User: On one face of this target, a strand holds out a phenylalanine, a broad greasy ring with a glutamate two residues before it. I'd like to know what a binder should place there. The target is the IrrE N-terminal-like domain-containing protein from Listeriaceae, possibly one domain of a longer chain.
Target sequence: MLLEKLCDEFPHLEIVLEPKMNKKHKGQLIGRTVYLNKEQTSTELGCTFLEEAMHDLYTVGDISAQKTMTDRKQEQFARRRAYDYLISFDDLADCYYNGYTEYHEAAEYLDVSESFLRATIAYYKEKYGLMYDTGNYIINIEPTIEVFKADTTEYLYDYGC
The binder is an 80-residue minibinder.
Starting binder: GYEELRARLARLQREAAEFIAKTGLEDIPQMKNVLRAFEIAQGWLDEDVSGMSEAQKEKHRSQIARLLELSELTIESLRQ

Co-folded model of the target and the binder:
């Protein structure tokens, strides 16, 4: 499901599910081919594919060929682009309005791995701090998802009462 | 109650103003978020609650308190 959707969005990339891949590696981009460790769940494969697709889109050079501080920073940059690509603040607010405020619930609702969601949350907290004003609402995302909207009518009359 | 929340908002507004006066850091994202949170909390405190049940009033106060708590934590983070 997630993997199939992402493959359609990056049609220049080929996918190989590799049974003999190093267990420490979830995926690897070589040329235009993404090798995915098949010992992952369907959702995890999608998340891993996207991280490698962001390597292709935003980095240069073969990651496997050189390990430098520049390469390590490029890997982090690509992972953060994957977080931005899959999970918006609007997606997190949608989780809140549906009652999915715990991370395992939110991850299931969003069809991402819990580890991917938690990494996204950590990235957003580092980037934006404890709370963030999107212009339409204020959102806090740690330790659970909370949304504060200036128009209180829907909050007060529709929630559990 | 609501008087305590109004007093808490007023105190936090003074603390944010003092921080801005001391540092000049009015335009940083964290402070802008705090000032916006104060606008939202003030609007909620100005709302006519006479038509609310006691359960609705408790939920209303809880949400205001939570937003003020996040604002306070943000200000404390900026001082460090």
């Amino acid at each position: 499901m997630l993997l199939e959707k992402l493959c359609d969005e990056f049609p220049h990339l080929e996918i190989v599910l590799e049974p003999k891949m190093n267990k420490k590696h979830k995926g690897q981009l070589i040329g235009r081919t993404v090798y995915l460790n098949k010992e992952q769940t369907s959702t995890e494969l999608g998340c891993t594919f996207l991280e490698e697709a962001m390597h292709d889109l935003y980095t240069v050079g073969d990651i496997s060929a050189q390990k430098t501080m520049t390469d390590r920073k490029q890997e982090q940059f690509a992972r953060r682009r994957a977080y931005d690509y899959l999970i918006s603040f609007d997606d997190l607010a949608d989780c809140y309005y549906n009652g999915y405020t715990e991370y395992h619930e939110a991850a299931e609702y969003l069809d991402v791995s819990e580890s991917f969601l938690r990494a996204t949350i950590a990235y957003y907290k580092e980037k934006y701090g404890l709370m963030y004003d999107t212009g339409n609402y204020i959102i806090n995302i740690e330790p659970t998802i909370e949304v504060f909207k200036a128009d209180t009518t829907e909050y007060l009359y529709d929630y559990g009462c | 109650g609501y008087e305590e929340l109004r007093a808490r908002l007023a105190r936090l507004q003074r603390e944010a103003a003092e921080f801005i006066a001391k540092t000049g850091l009015e335009d940083i994202p964290q402070m802008k978020n705090v000032l916006r949170a104060f606008e939202i909390a003030q609007g909620w405190l100005d709302e006519d609650v006479s038509g609310m049940s006691e359960a609705q009033k408790e939920k209303h106060r809880s949400q205001i308190a939570r937003l003020l708590e996040l604002s306070e934590l943000t200000i404390e983070s900026l001082r460090q």

Advisor: That ring is Phe148, and the glutamate is Glu146. Structures and outcomes alike are computed here, not measured: likely, but unverified. In the starting model, binder helix 2 lays Asn33, Arg36, Ala37, Ile40 and Trp44 along the target, while helix 3 brings Arg66, Leu67 and Leu70. Trp44 and those three helix 3 residues all touch target Phe148, and Arg66 also forms a salt bridge with target Glu146.

User: Start with helix 3: arginine 66 to alanine, leucine 67 to asparagine and leucine 73 to asparagine. True or false: with these replacements, the binder is no longer predicted to bind as well as the parent.

Advisor: True; it is predicted to bind far less well, so the starting design remains the parent. Arg66 held Glu146 and Phe148, Leu67 covered Phe148, and Leu73 made only slight contact with target Leu130. The new design has no reliable predicted placement, so its contacts can't be read. Losing a positive charge beside Glu146 may contribute, but the three replacements can't be separated.

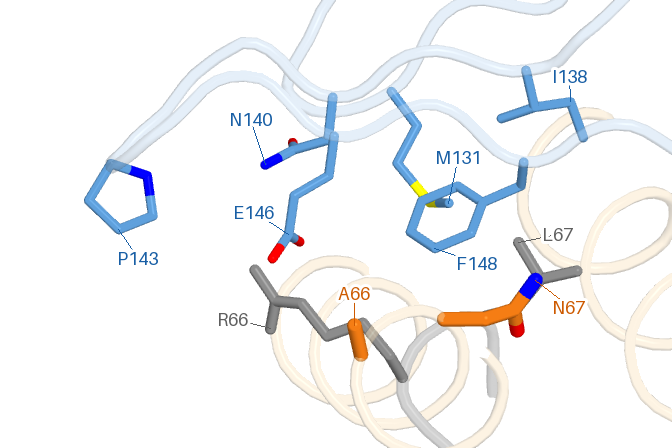
Arginine 66 to alanine and leucine 67 to asparagine, with old side chains in gray, new ones in orange and target residues, including Glu146 and Phe148, in blue. These views use one predicted model apiece and draw its polar contacts as dashes; the text follows the consensus of the predictions, so the two can differ.

User: Now glutamine 63 to valine, serine 71 to aspartate and leucine 73 to isoleucine, all on helix 3. Is the target predicted to be bound less tightly?

Advisor: Yes, less tightly by prediction, and the parent stays. Yet Val63 packs against target Phe148 and Tyr155, where Gln63 had only grazed the surface, and Ile73 settles on Leu130. Asp71 stays at the margin near Met131, as Ser71 did. Elsewhere, Ile40 loses Ala150 while Trp44 gains a hydrogen bond to that residue's backbone. These contacts don't explain the drop.

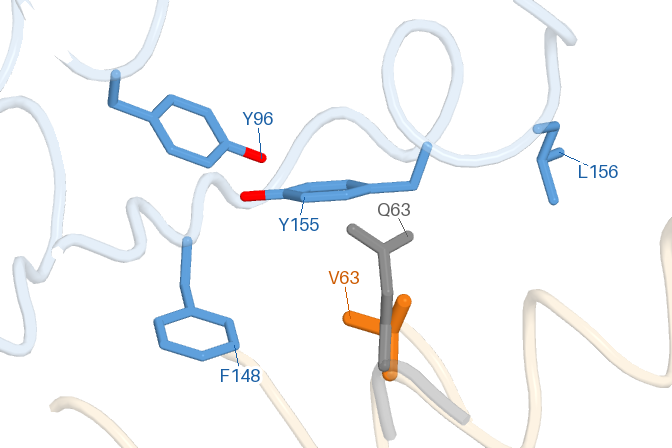
Glutamine 63 to valine, shown with target residues Tyr96, Phe148, Tyr155 and Leu156.

User: What about tryptophan 44 to leucine on helix 2, with serine 71 to tryptophan on helix 3? Is predicted binding diminished?

Advisor: Yes, it is greatly diminished in the prediction, and the parent is unchanged. Trp44 lay on target Phe148, and Ser71 hardly met Met131. The changed binder can't be placed with confidence, so no new contacts can be trusted. Swapping an aromatic ring for a smaller leucine beside Phe148 may hurt, though the new tryptophan at 71 could equally be involved.

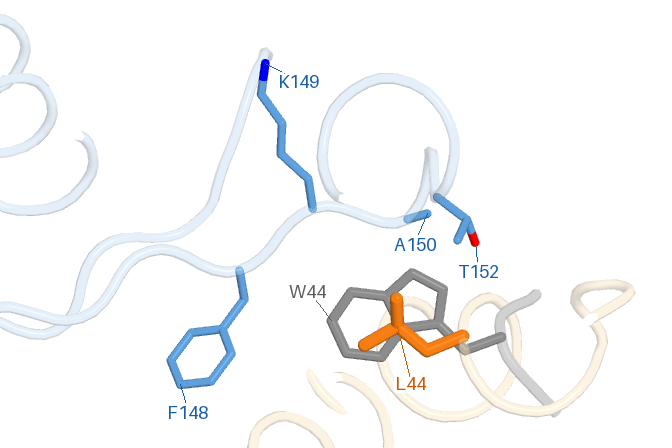
Tryptophan 44 to leucine, shown with target residues Phe148, Lys149, Ala150 and Thr152.

User: Keep a ring there instead: tryptophan 44 to phenylalanine, together with leucine 70 to alanine on helix 3. How does predicted affinity change?

Advisor: Predicted affinity falls, and the parent stays. Phe44 still packs on target Phe148. Ala70, however, loses Leu70's contacts with Asn140 and Phe148 and touches Met131 instead, while Arg66 no longer packs on Phe148. The smaller side chain at 70 probably leaves that ring less covered, although the pair was not tested apart.

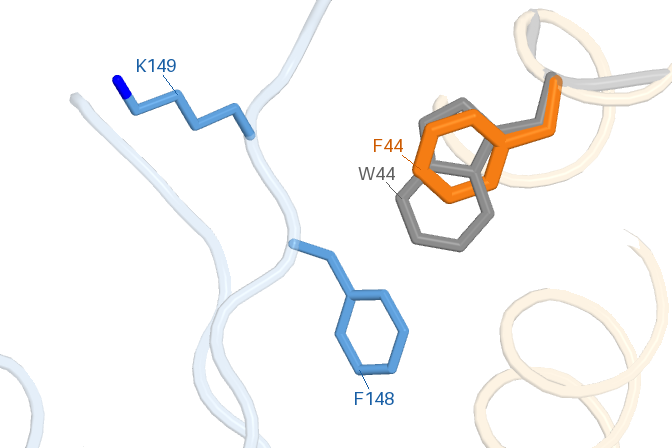
Tryptophan 44 to phenylalanine, with the old binder laid onto the new pose beside target residues Phe148 and Lys149.

User: Next, alanine 37 to isoleucine on helix 2, glutamate 47 to aspartate in the following loop, and arginine 66 to threonine on helix 3. Is this design predicted to be a stronger binder than the parent?

Advisor: No, much weaker by prediction, so nothing is carried forward. Ala37 had rested on target Met131, Glu47 had only brushed Thr152 and Leu156, and Arg66 had paired with Glu146 while covering Phe148. Again the model gives no dependable placement. Threonine can't supply arginine's positive charge, which may matter, but the blame can't be divided among three replacements.

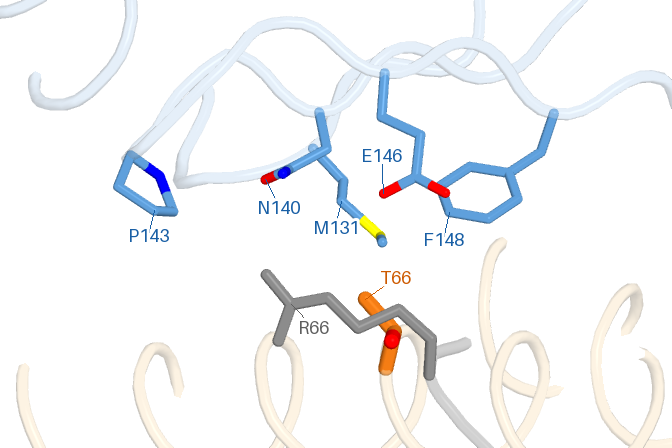
Arginine 66 to threonine, shown with target residues Met131, Asn140, Pro143, Glu146 and Phe148.

User: Take a single replacement on helix 2: isoleucine 40 to tyrosine. What does it do to predicted binding?

Advisor: It strengthens predicted binding, and Tyr40 is carried forward in a new parent. Ile40 touched target Ile138 and Ala150. Tyr40 keeps both, adds Tyr137, Phe148 and Lys149, and hydrogen-bonds to the backbone of Tyr137. Nearby, Arg36 gains a salt bridge with target Asp133. A larger side chain that is both aromatic and polar plausibly suits this mixed surface.

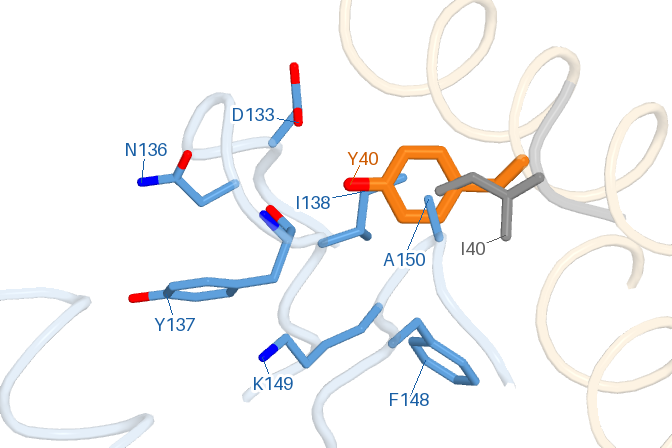
Isoleucine 40 to tyrosine, shown with target residues Asp133, Tyr137, Ile138, Phe148, Lys149 and Ala150.

User: With Tyr40 in place, try glutamine 30 to proline, also on helix 2. True or false: the binder is no longer predicted to bind as well as the parent.

Advisor: False; it is predicted to bind about equally well, and the parent keeps Gln30. Pro30 still packs on target Tyr128 and adds Gly129, while Tyr40 loses its contact with Phe148. Gln30 was making only a packing contact here, which may be why proline can stand in for it.

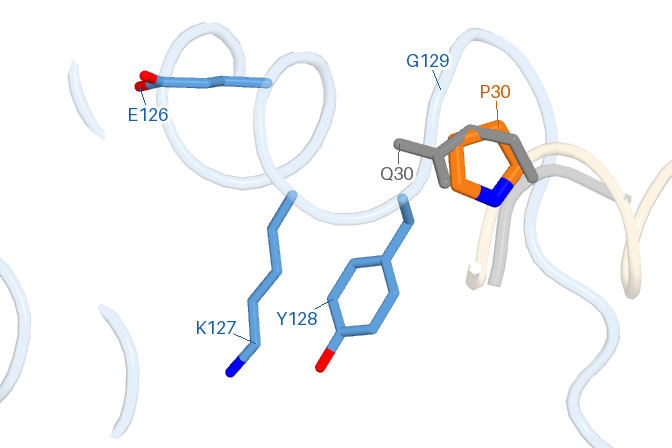
Glutamine 30 to proline, shown with target residues Glu126, Lys127, Tyr128 and Gly129.

User: Consider valine 34 to lysine on helix 2 and glutamine 56 to serine on helix 3. Is the target predicted to be bound less tightly?

Advisor: Yes, far less tightly by prediction, and the parent stands. Val34 had made slight contact with Met131, and Gln56 with Leu156 and Tyr157. Lys34 now forms a salt bridge with target Asp151 and a hydrogen bond to the backbone of Lys149, while Ser56 holds nothing steadily. But the whole binder sits differently, so these gains are not additions to the old interface, and the contacts don't reveal which replacement is responsible.

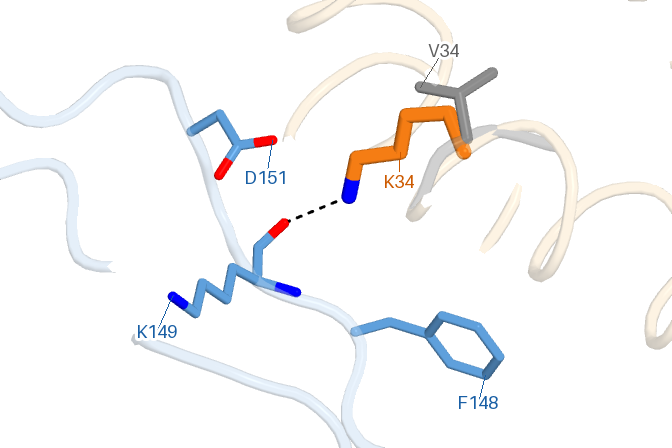
Valine 34 to lysine, with the old binder laid onto the new pose beside target residues Phe148, Lys149 and Asp151.

User: Now asparagine 33 to tryptophan on helix 2, glutamate 47 to asparagine in the loop, and leucine 73 to asparagine on helix 3. Is predicted binding diminished?

Advisor: Yes, severely, according to the prediction; the parent is kept. Asn33 had hydrogen-bonded to the backbone of target Tyr128, Met131 and Asp133. Trp33 retains only packing on Met131. Asn47 keeps the hydrogen bond to Thr152 that Glu47 made, but Asn73 gives up Leu130. The lost polar contacts at 33 are a likely contributor, though not an isolated one.

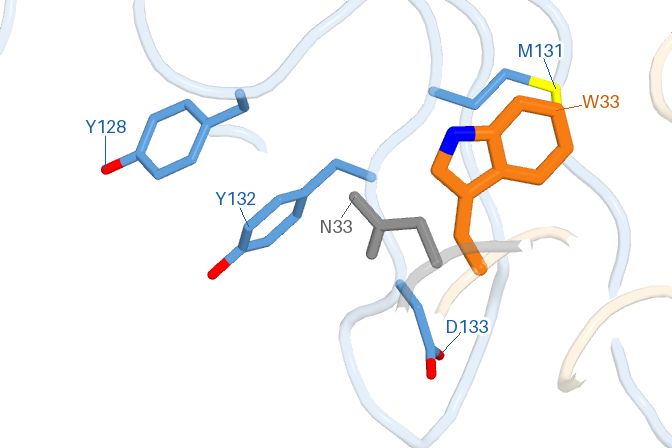
Asparagine 33 to tryptophan, shown with target residues Tyr128, Met131, Tyr132 and Asp133.

User: What if asparagine 33 becomes methionine, tyrosine 40 becomes phenylalanine and leucine 73 becomes methionine? Describe the change in predicted affinity.

Advisor: Predicted affinity falls sharply, and the parent doesn't change. Met33 packs on target Met131, Tyr132, Asp133 and Ile138, but has none of Asn33's hydrogen bonds. Phe40 preserves all of Tyr40's packing yet loses the hydrogen bond to the backbone of Tyr137. Met73 no longer holds Leu130. Packing survives better than polar contact here, which hints that the hydrogen bonds matter, without showing which loss costs most.

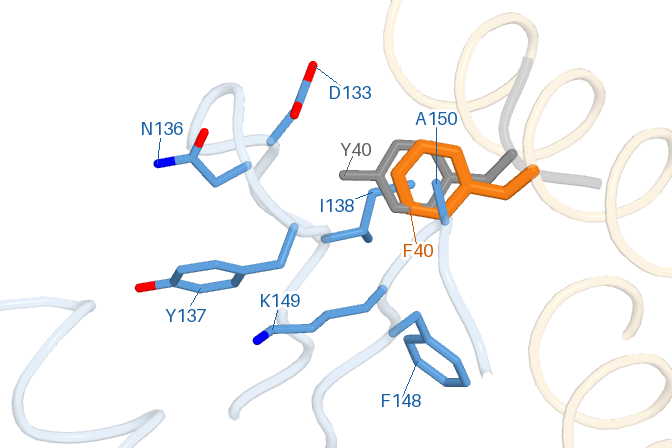
Tyrosine 40 to phenylalanine, shown with target residues Asp133, Tyr137, Ile138, Phe148, Lys149 and Ala150.

User: Try arginine 36 to alanine on helix 2, with lysine 59 to arginine and leucine 67 to tyrosine on helix 3. Is this predicted to be a stronger binder than the parent?

Advisor: No, far weaker by prediction, and the parent remains. Ala36 still touches target Asp133 but can't form Arg36's salt bridge. Arg59 stays peripheral near Tyr155, like Lys59. Tyr67 keeps Phe148 and gains Ile138 plus a hydrogen bond to the backbone of Lys149, yet Tyr40 shifts toward Asp133 and loses Tyr137 and Phe148. The missing charge pair may weigh heavily, but the replacements came together.

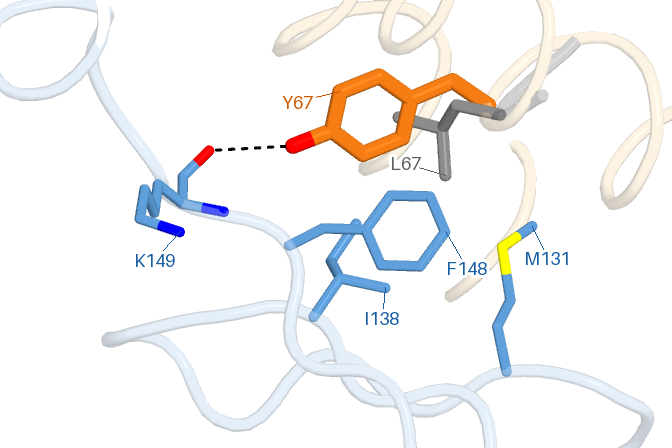
Leucine 67 to tyrosine, shown with target residues Met131, Ile138, Phe148 and Lys149.

User: Go back to the ring on helix 2: tryptophan 44 to tyrosine, paired with glutamine 63 to arginine on helix 3. What does this do to predicted binding?

Advisor: It strengthens predicted binding, and both Tyr44 and Arg63 are carried forward. Trp44 had packed on target Phe148 and Thr152 and hydrogen-bonded to the backbone of Ala150. Tyr44 hydrogen-bonds to the backbone of Lys149 and packs from there through Thr152. Gln63 only packed on Phe148 and Tyr155; Arg63 keeps Phe148, pairs with Glu146, and hydrogen-bonds to Tyr96 and the backbone of Val147. A positive charge near Glu146 is a sensible fit, but credit belongs to the pair.

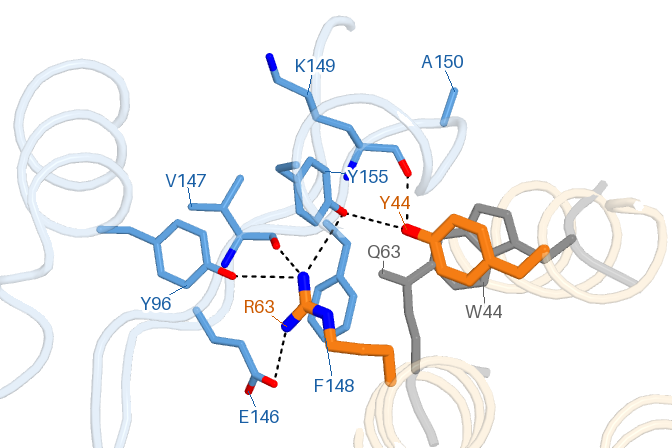
Tryptophan 44 to tyrosine and glutamine 63 to arginine, shown with target residues including Tyr96, Glu146, Val147, Phe148 and Lys149.

User: From that parent, replace alanine 37 with methionine and arginine 63 with methionine. True or false: the binder is no longer predicted to bind as well as the parent.

Advisor: True; predicted binding is far poorer, and the parent keeps Ala37 and Arg63. Met37 still sits on target Met131. Met63 moves to Thr152 and Tyr155, abandoning Glu146, Tyr96, Val147 and Phe148. Asn33 also loses its hydrogen bond to the backbone of Asp133. Uncharged methionine can't replace arginine's salt bridge, a probable part of the loss, though Met37 may share in it.

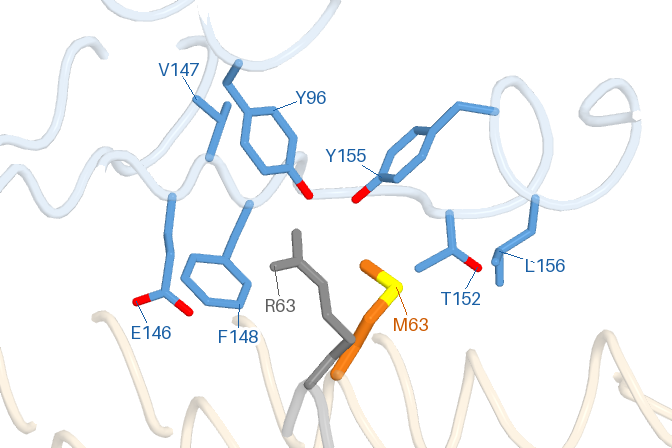
Arginine 63 to methionine, shown with target residues including Tyr96, Glu146, Phe148, Thr152 and Tyr155.

User: In the loop between helices 2 and 3, change methionine 52 to phenylalanine. Is the target predicted to be bound less tightly?

Advisor: No, about equally tightly by prediction, so the parent retains Met52. Met52 packed on target Tyr157, whereas Phe52 packs on Leu156. One nonpolar contact replaces another, which fits the level outcome.

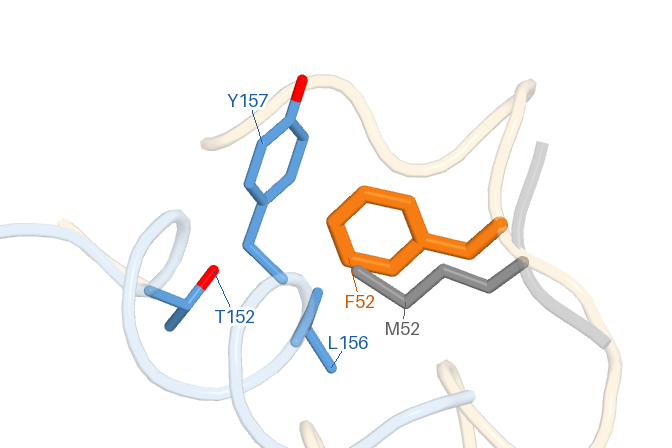
Methionine 52 to phenylalanine, shown with target residues Thr152, Leu156 and Tyr157.

User: Now proline 29 to valine, glutamine 30 to proline and glutamate 47 to isoleucine. Is predicted binding diminished?

Advisor: No, it is essentially undiminished in the prediction, but the parent stays. Val29 gains target Tyr132, while Pro30 loses Tyr128. Ile47 still packs on Thr152 but gives up Glu47's hydrogen bonds to that residue. Glu47 also sat near the like-charged Asp151, so removing that repulsion may offset the lost hydrogen bonds.

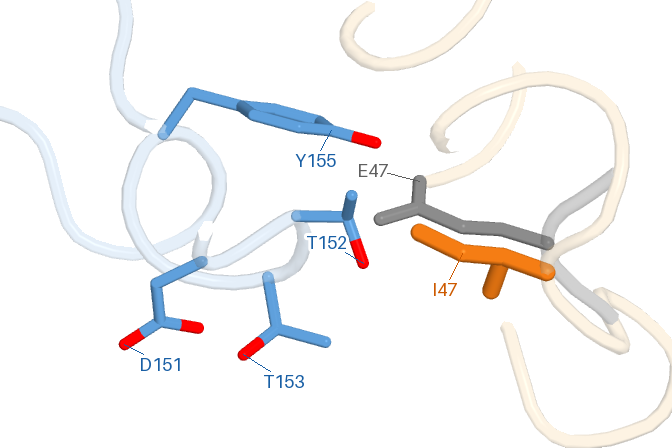
Glutamate 47 to isoleucine, shown with target residues Asp151, Thr152, Thr153 and Tyr155.

User: Combine methionine 52 to valine in the loop with histidine 60 to phenylalanine and threonine 74 to glycine on helix 3. How does predicted affinity change?

Advisor: Predicted affinity rises, and Val52, Phe60 and Gly74 all enter the new parent. Val52 trades Met52's contact with target Tyr157 for Leu156. Phe60 keeps His60's contacts with Thr152 and Leu156 and adds Tyr155. Gly74 stays marginal at Leu130. Gln30 also gains a hydrogen bond to the backbone of Glu126. A nonpolar ring at 60 suits Tyr155 and Leu156, but this design alone doesn't isolate it.

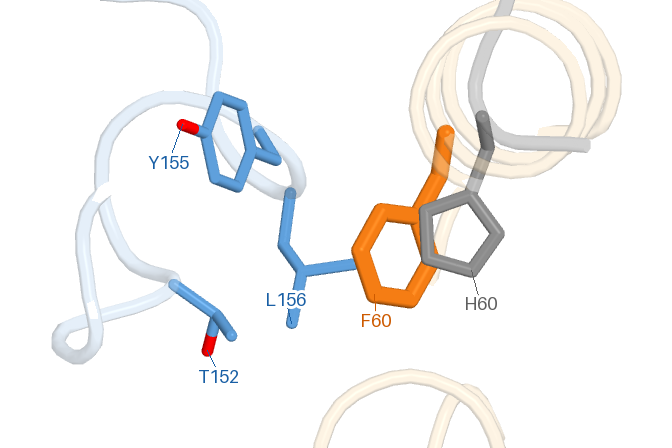
Histidine 60 to phenylalanine, shown with target residues Thr152, Tyr155 and Leu156.

User: Then keep Val52 but reverse the other two: phenylalanine 60 to histidine and glycine 74 to threonine. Is this predicted to be a stronger binder than the parent?

Advisor: No, weaker by prediction, so Phe60 and Gly74 stay. His60 holds only target Leu156, losing Thr152 and Tyr155, while Thr74 merely skims Leu130 and Met131. Gln30 loses Tyr128 and its hydrogen bond to the backbone of Glu126. Phe60 and Gly74 are therefore favored as a pair; the broader contacts of Phe60 make it the likelier contributor, but that remains an inference.

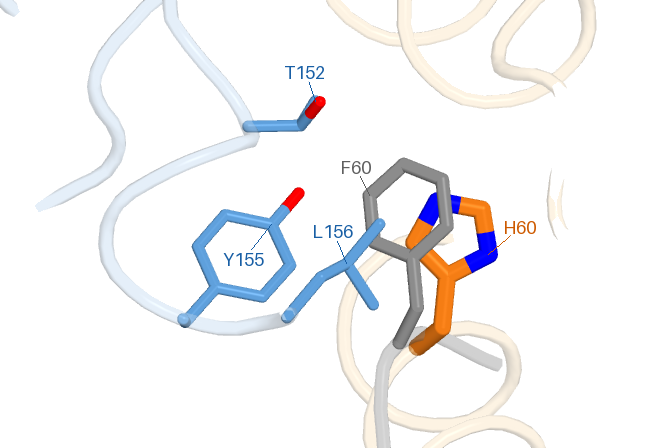
Phenylalanine 60 to histidine, shown with target residues Thr152, Tyr155 and Leu156.

User: Which design is best overall, and what does it contain?

Advisor: The best is the parent just defended, with Tyr40, Tyr44, Val52, Phe60, Arg63 and Gly74. Its predicted binding is far stronger than the starting design's, and its interface is modelled with confidence.
Final binder: GYEELRARLARLQREAAEFIAKTGLEDIPQMKNVLRAFEYAQGYLDEDVSGVSEAQKEKFRSRIARLLELSELGIESLRQ

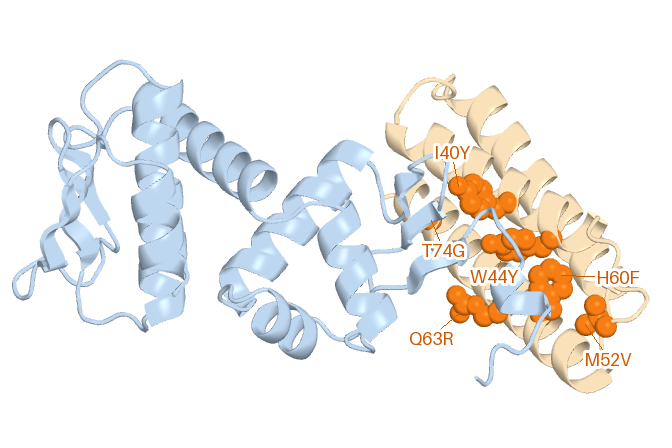
The whole final complex, with the target in pale blue, the binder in pale orange and the side chains that differ from the start as orange spheres.

User: So what does this target want from a binder?

Advisor: The predictions favor a mixed surface, greasy at the center and polar around it. On helix 2, keep asparagine at 33 to reach the backbone of target Tyr128, Met131 and Asp133, and arginine at 36 to pair with Asp133. Tyrosine at 40 has the clearest support, since it beat isoleucine as a lone replacement. Tyrosine also looks best at 44, though it was tested only alongside Arg63.

On helix 3, favor arginines at 63 and 66 facing Glu146, and leucines at 67 and 70 covering Phe148. Phenylalanine at 60 suits Thr152, Tyr155 and Leu156, with glycine at 74 as its untested-apart partner. Positions 30 and 52 look more forgiving: proline at 30 and phenylalanine at 52 each held predicted binding level.

Avoid stripping the arginines of their charge, or trading Asn33 for a bulky or greasy side chain. Be wary of enlarging Ala37: isoleucine and methionine there both appeared in much weaker predicted designs, though never alone. Finally, don't judge by packing alone, because several replacements kept or gained contacts and were still predicted to bind less well.